The target was a plasmid stabilization system protein from Frankiaceae, possibly a single domain of it.

Target sequence: MRTGPVLAAPTDERRGGMSPRHEVTVAASAERDLQRLPDRTAGEIRRFLGGPLRNDPRRAGTPLSESRSTMWEATGPSWRILYQVDANTLSVRVMVVAHRRHPTSRAS

Starting minibinder, 84 residues: PYMSLHYEPEEGFLFLMNEDSEGRVREVFLNREDLERLGPLSERVIREYEFIERGFRRGELSDEETDRRMKRLIEELIEFRRSW

In silico complex, binder last:
């Protein structure tokens, strides 16, 4: 079920050369997370997955410093993702997608 | 405060995160081996998270009580992971 890519449309970035890009797959739980987000936020995340994350996952985010050595985090204006990078297979697996709340949204 | 739990036994992970009322972030990631060791205790973790999250959303727990309970839950999982 979760072995295929479920990322729908990574494409504003054309392949400009023969540079290898990472294969990005989205875990079933992360796909469910995306489906619960507002369309605008989901769209921002999908563009990020198909561009910056695919092209250079280690530049697109930062390591999660107190977790597994293969876990990474990237953040946007209203979203956060957690992903793993496998350098041997040039692949990225997106495991968590979240809408990023301000810590005091209820109070402010 | 903010909190989230991602539990995917088929994908082999659990991620728990909390930012408390003072802005301190705590988080823990458990891989497949950690989850196998945790075994049925994972249900207790999920129920405790849901209790805290629901209590906070409903105003049944204060910010201080929420912060304290989330801190304890995350620290217990960190200690569990550290045990190996």
């Amino acid at each position: 079920m979760r072995t295929g890519p479920v990322l729908a449309a990574p494409t504003d970035e054309r392949r400009g050369g023969m540079s290898p890009r990472h294969e990005v797959t989205v875990a079933a739980s992360a796909e469910r997370d995306l489906q619960r987000l507002p369309d605008r936020t989901a769209g921002e995340i999908r563009r990020f997955l198909g561009g910056p994350l695919r092209n250079d996952p280690r530049r697109a985010g930062t390591p999660l410093s107190e977790s597994r050595s293969t876990m990474w985090e990237a953040t946007g204006p209203s979203w956060r993702i957690l992903y793993q990078v496998d350098a041997n297979t040039l692949s990225v697996r997106v495991m968590v997608v979240a809408h990023r709340r301000h810590p005091t949204s209820r109070a402010s | 405060p903010y909190m989230s739990l991602h539990y995917e036994p088929e994908e082999g992970f659990l991620f728990l995160m909390n930012e408390d009322s003072e802005g301190r972030v705590r988080e823990v990631f458990l891989n497949r081996e950690d989850l196998e060791r945790l075994g049925p205790l994972s249900e207790r973790v999920i129920r405790e998270y849901e209790f805290i999250e629901r209590g906070f959303r409903r105003g049944e727990l204060s910010d201080e009580e929420t912060d304290r309970r989330m801190k304890r839950l995350i620290e217990e999982l960190i200690e569990f992971r550290r045990s190996w």

The target's site combined hydrophobic strand residues (M71, L82, M95, V96), a polar helical edge (S29, R32, D33) and loops around L64–S69 and T104–R106. Structures and effects on binding all came from prediction, so they are plausible guesses rather than measurements. Each design added binder mutations to the baseline, the best design up to that point.

## Design 1: P1M, F13Y

P1 grazed target P103, and F13, on strand 2, lay against target M95 and V96. The design ranked level with the baseline and was not kept. M1 and Y13 hydrogen-bonded to the backbones of target T104 and M95, respectively, but lost packing on V96 may have offset this.

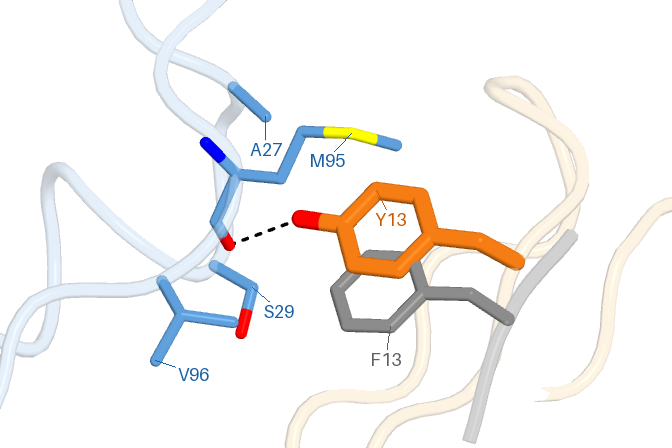
F13Y near target M95 and V96, with the old side chain gray, the new one orange and target residues blue. Throughout, dashed lines are the polar contacts of just the one model drawn; a bond that most other predictions lack is treated as absent in the text.

## Design 2: Y2E, F29K

Y2, on strand 1, rested on target R101, and F29, on strand 3, on target M71. Predicted binding was weaker. No reliable pose emerged, though a charged lysine would plausibly suit the methionine poorly.

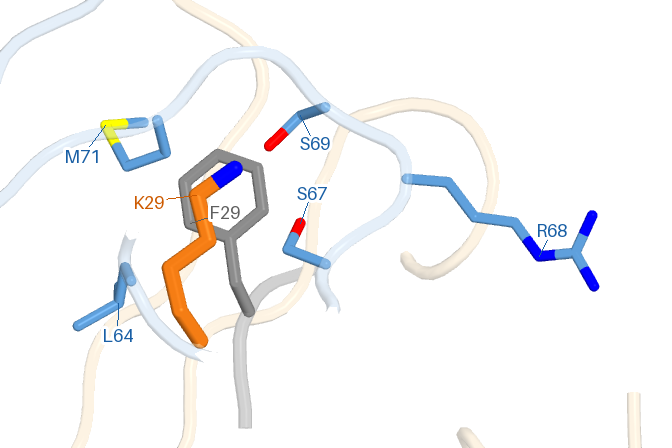
F29K near target L64, S67 and M71.

## Design 3: F15L, R57V

On strand 2, F15 contacted target R80 and L82, while R57 in helix 2 brushed target R106. The ranking hardly moved, so the baseline stayed. L15 met target L82 and V96, apparently an adequate hydrophobic substitute, and V57 formed a backbone hydrogen bond with target A107.

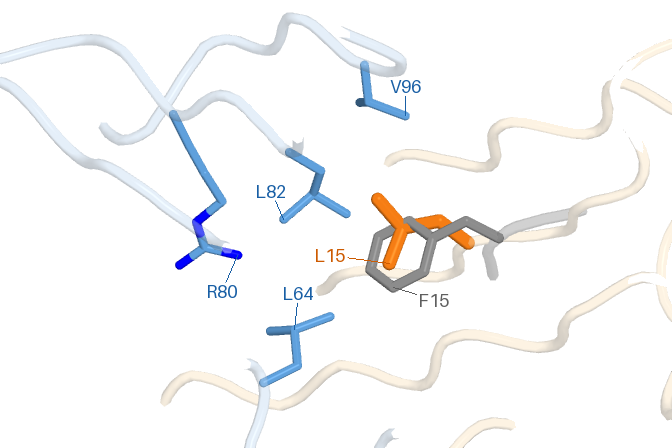
F15L near target R80, L82 and V96.

## Design 4: S4D, E27Q

S4, on strand 1, had no steady partner, and E27, on strand 3, formed a salt bridge with target R80. This design ranked better and became the baseline. D4 only grazed target A98, and Q27 traded the bridge for light contact with target L64 and E73. These contacts did not explain the gain.

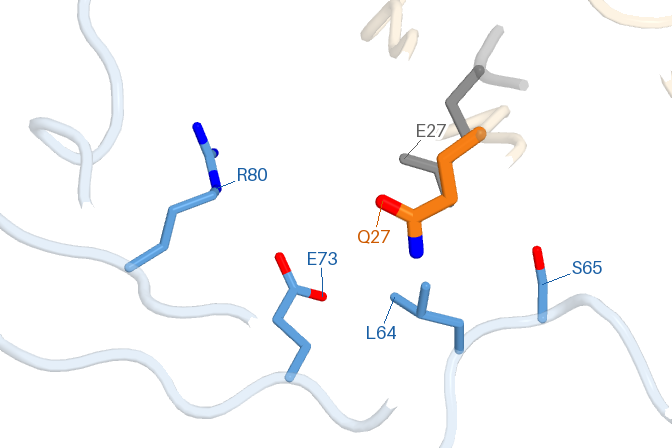
E27Q near target L64, E73 and R80.

## Design 5: H6I, F13D

H6, on strand 1, lay against target V96, and F13 covered target M95 and V96. The pair was expected to hurt badly. The binder could not be placed confidently. Burying aspartate against hydrophobic side chains is costly, although losing the histidine may also have mattered.

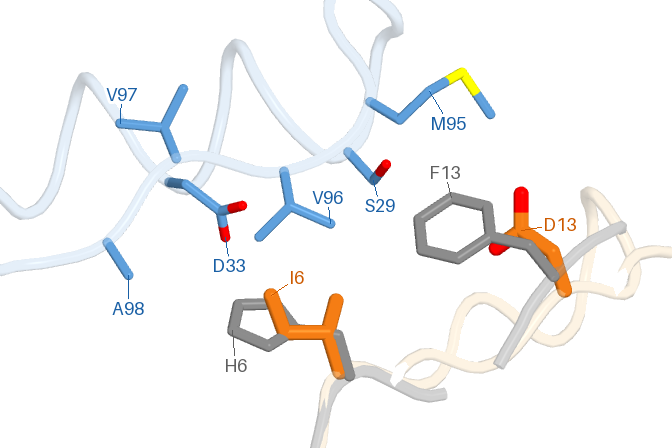
H6I and F13D, laid onto the earlier pose, near target D33, M95 and V96.

## Design 6: F15E, F29I

In this baseline, F15 sat on target L82 and V96, and F29 on target M71. Predicted binding was far weaker, with no dependable pose. A charge on the hydrophobic patch was a likely cause, perhaps compounded by removing the F29 ring.

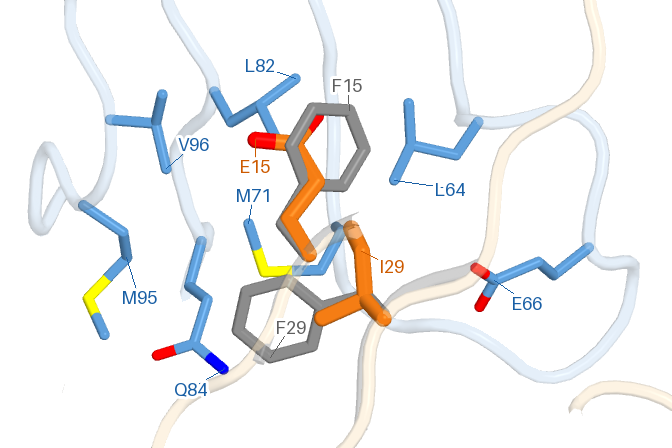
F15E and F29I, laid onto the earlier pose, near target M71, L82 and V96.

## Design 7: E11D, R81A

Loop residue E11 paired with target R93, while R81 in helix 3 had no stable contact. The design ranked about the same and was set aside. D11 kept the salt bridge and hydrogen-bonded to target S29, suggesting that a shorter acid sufficed. The A81 backbone bonded to target R68, while binder E19 lost its bridge to target R101.

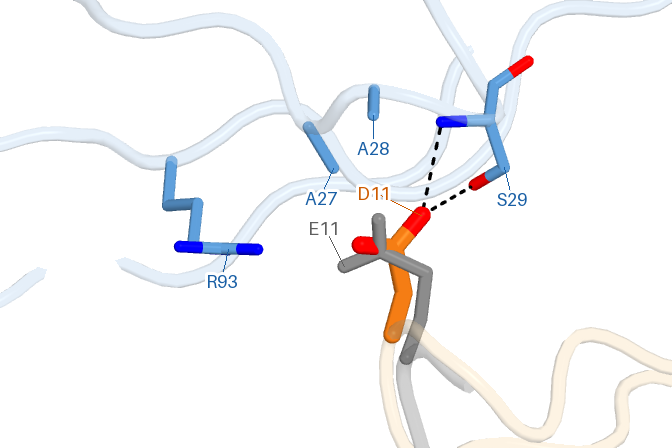
E11D near target S29 and R93.

## Design 8: Y2E, F15Y

Y2 leaned on target H102 and P103, and F15 on target L82 and V96. The design ranked far better, and both mutations were carried forward. Y15 kept the same partners, while E2 skimmed target H99–R101. The pose shifted, and binder F56 let go of target R106. The new seating may explain the gain, but neither mutation was isolated. Y2E's presence here made F29K the likelier problem in design 2.

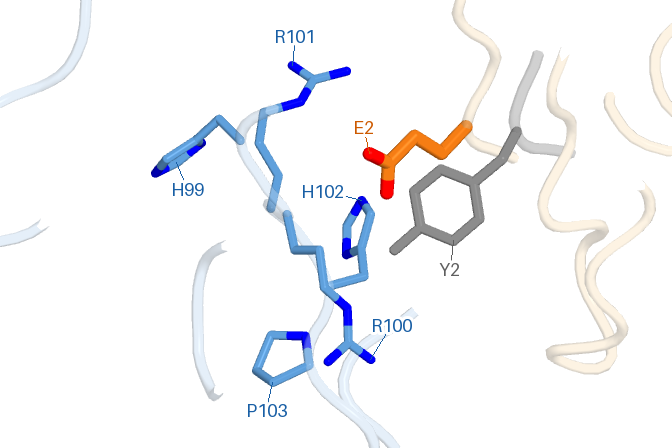
Y2E near target H99–P103.

## Design 9: E8V, Y15E

E8, on strand 1, touched target S29 and formed a salt bridge with target R32. Y15 covered target L82 and V96. The result ranked far worse and gave no trustworthy pose. Valine could not keep the bridge, and glutamate at position 15 again seemed ill-suited to a hydrophobic surface.

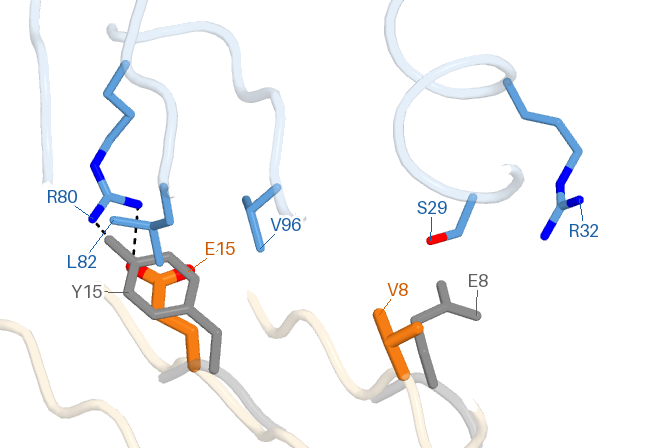
E8V and Y15E near target R32, L82 and V96.

## Design 10: E11Q, Q27H

E11 now hydrogen-bonded to target S29 and the A28–S29 backbone. Q27 lay against target L64 and hydrogen-bonded to target E73. These mutations were expected to hurt. Q11 retained only the S29 side-chain bond, and H27 only the L64 packing, so lost hydrogen bonds at either position could account for the drop.

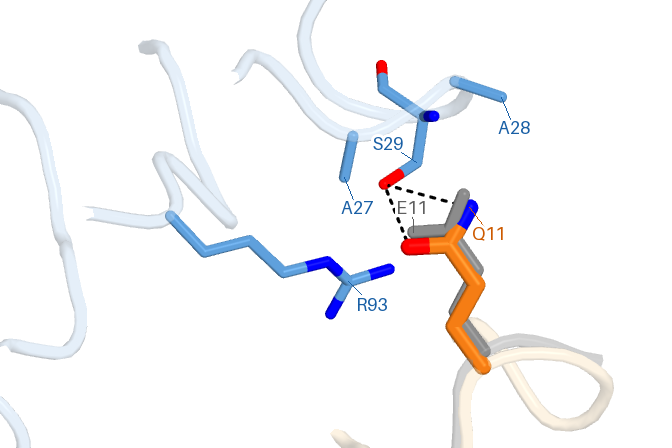
E11Q near target A28 and S29.

## Design 11: E11S, E19S

E11 held target A28 and S29, whereas E19, on strand 2, had no steady partner. Predicted binding weakened. Neither serine made a lasting contact, although binder R81 gained a salt bridge with target E66. Serine probably lacked the reach and charge to engage the start of the target helix.

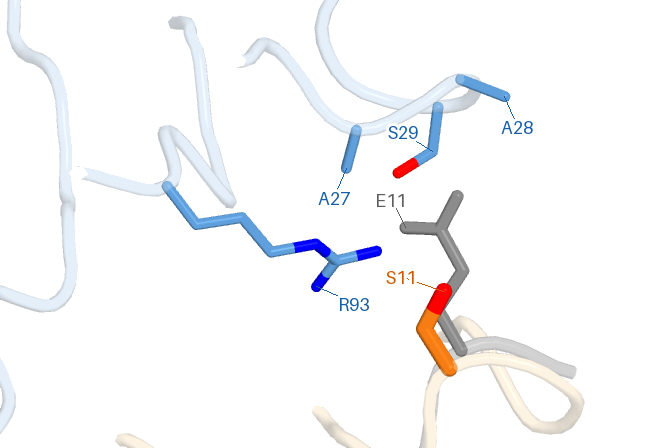
E11S near target A28 and S29.

## Design 12: E8F, R81K

E8 engaged target S29 and R32, and R81 brushed target S67 and R68. This design ranked far worse. In a shifted pose, F8 settled on target M95, K81 had no stable partner, and binder Q27 left target L64. The lost R32 salt bridge may have helped keep the binder aligned.

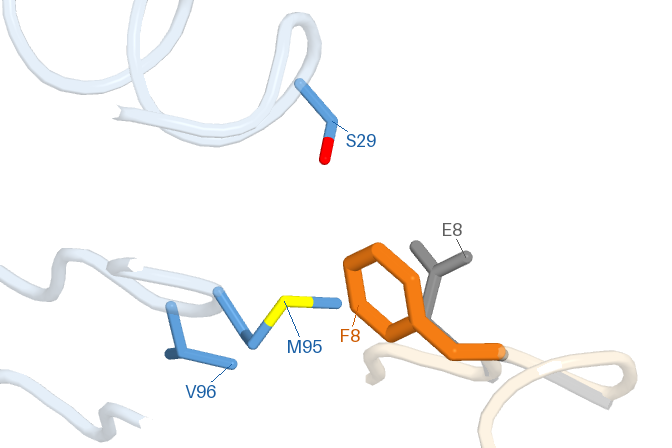
E8F near target S29 and M95, with the old binder laid onto the new pose.

## Design 13: E2S, R81L

Both old residues made only glancing contact, E2 with target H99–R101 and R81 with target S67 and R68. Predicted binding was stronger, making this the baseline. S2 grazed target T104, and the L81 backbone hydrogen-bonded to target R68. Binder V28 and the F29 backbone engaged target E66, and binder N31 bonded to target S69. A closer fit along this loop was the likely benefit.

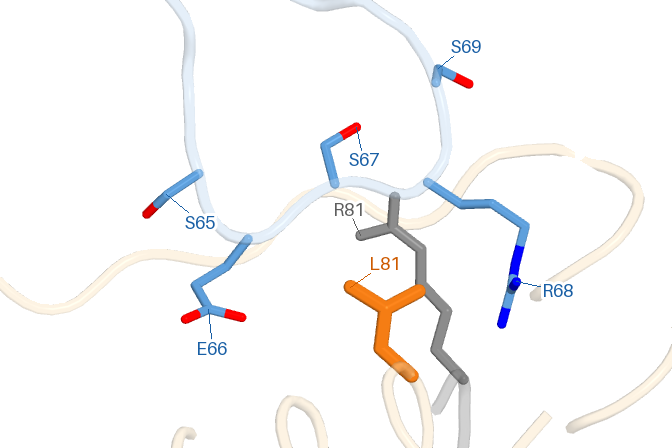
R81L near target S65–S69.

## Design 14: H6R, M17Q

H6 hydrogen-bonded to target D33 and rested on target V96, while M17, on strand 2, skimmed target R80. The design ranked worse. R6 nevertheless kept V96, formed a salt bridge with D33 and bonded to the target V97 backbone, and Q17 still grazed R80. Binder F29 lost target L82, which may have outweighed the added polar contacts.

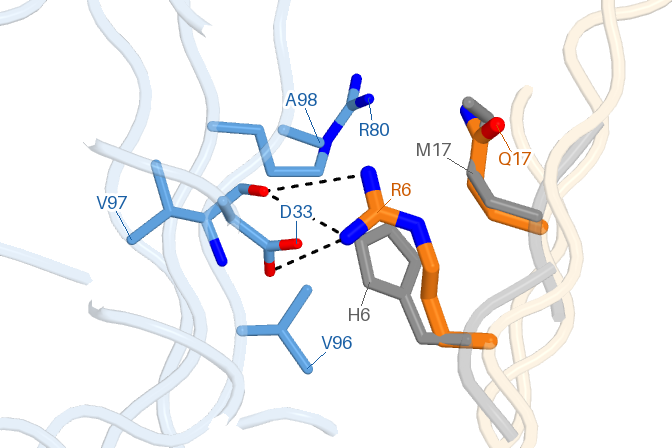
H6R and M17Q near target D33, R80 and V96.

## Design 15: H6Y, Q27S

H6 contacted target D33 and V96, and Q27 contacted target L64 and E73. Predicted binding was much weaker. Y6 lay on target V96 and A98 without bonding to D33, and S27 scarcely reached target L64 and E66. The tyrosine's packing apparently could not replace the lost hydrogen bonds.

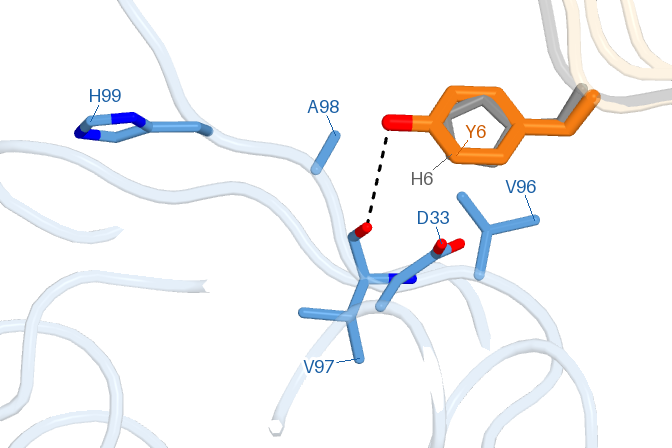
H6Y near target D33, V96 and A98.

## Design 16: N31W, R57L

Loop residue N31 hydrogen-bonded to target S69, and R57 grazed target S105 and R106. Together the mutations were expected to hurt. W31 spread over target S69, Q84 and M95, while L57 stayed peripheral. Bulk may have been a poor trade for the hydrogen bond.

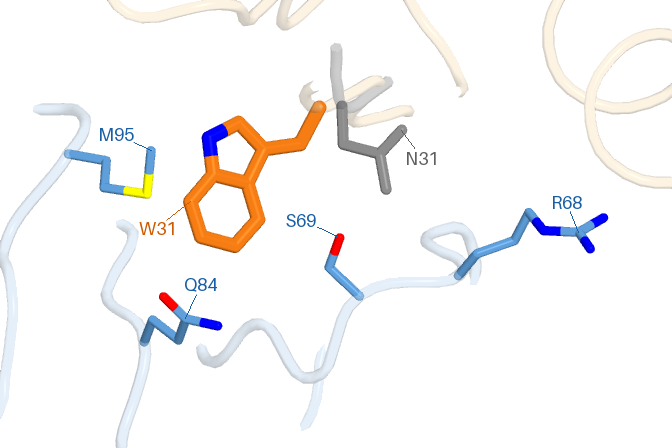
N31W near target S69, Q84 and M95.

## Design 17: D34E, E53L

D34, in helix 1, formed a salt bridge with target R68, and E53, in helix 2, brushed target T104. The ranking was essentially unchanged, and the baseline stood. E34 merely rested against R68, and L53 still grazed T104. The binder gained backbone bonds to target T104 and R106 but lost contacts at target E66 and S69, perhaps an even exchange.

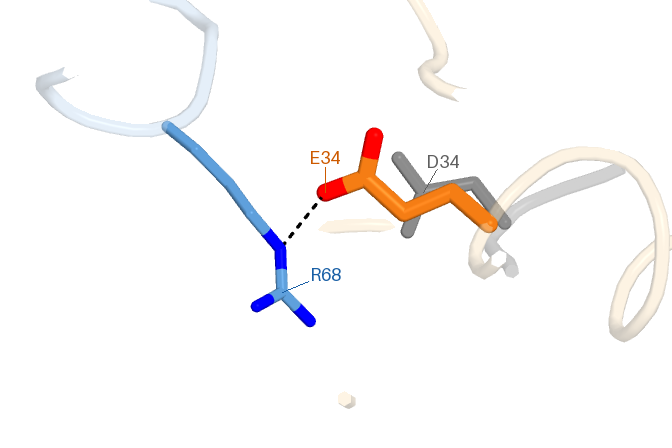
D34E near target R68.

## Overall result

Design 13 was the best, ranking far better than the start. It carried Y2S, S4D, F15Y, E27Q and R81L.

Final sequence: PSMDLHYEPEEGFLYLMNEDSEGRVRQVFLNREDLERLGPLSERVIREYEFIERGFRRGELSDEETDRRMKRLIEELIEFLRSW

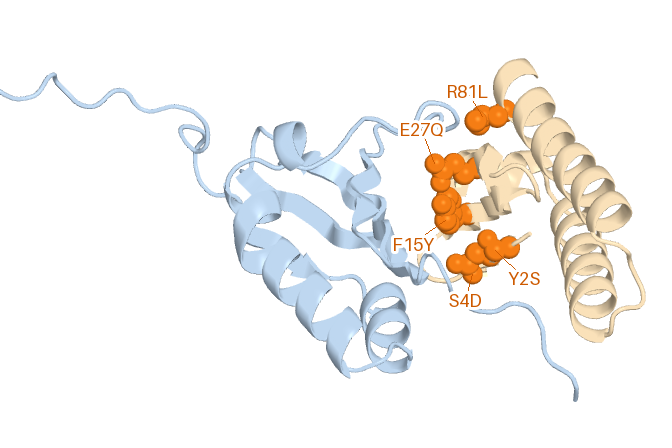
The final complex, with the target pale blue, the binder pale orange and side chains that differ from the start as orange spheres.

## What the predictions favored

Because mutations came in pairs, preferences at single positions remained inferences. The predictions favored aromatic or hydrophobic side chains at binder positions 13, 15 and 29, covering target M71, L82, M95 and V96.

Around that core, they favored specific polar partners: H6 for target D33, E8 for target R32, an acid at position 11 for target S29, and Q27 for target L64 and E73. Binder V28, N31 and the backbones of F29 and L81 held the target's E66–S69 loop.

The changes to avoid were charges on the hydrophobic patch, loss of the acids at positions 8 and 11, and bulkier residues at positions 6 and 31, even when they added contacts.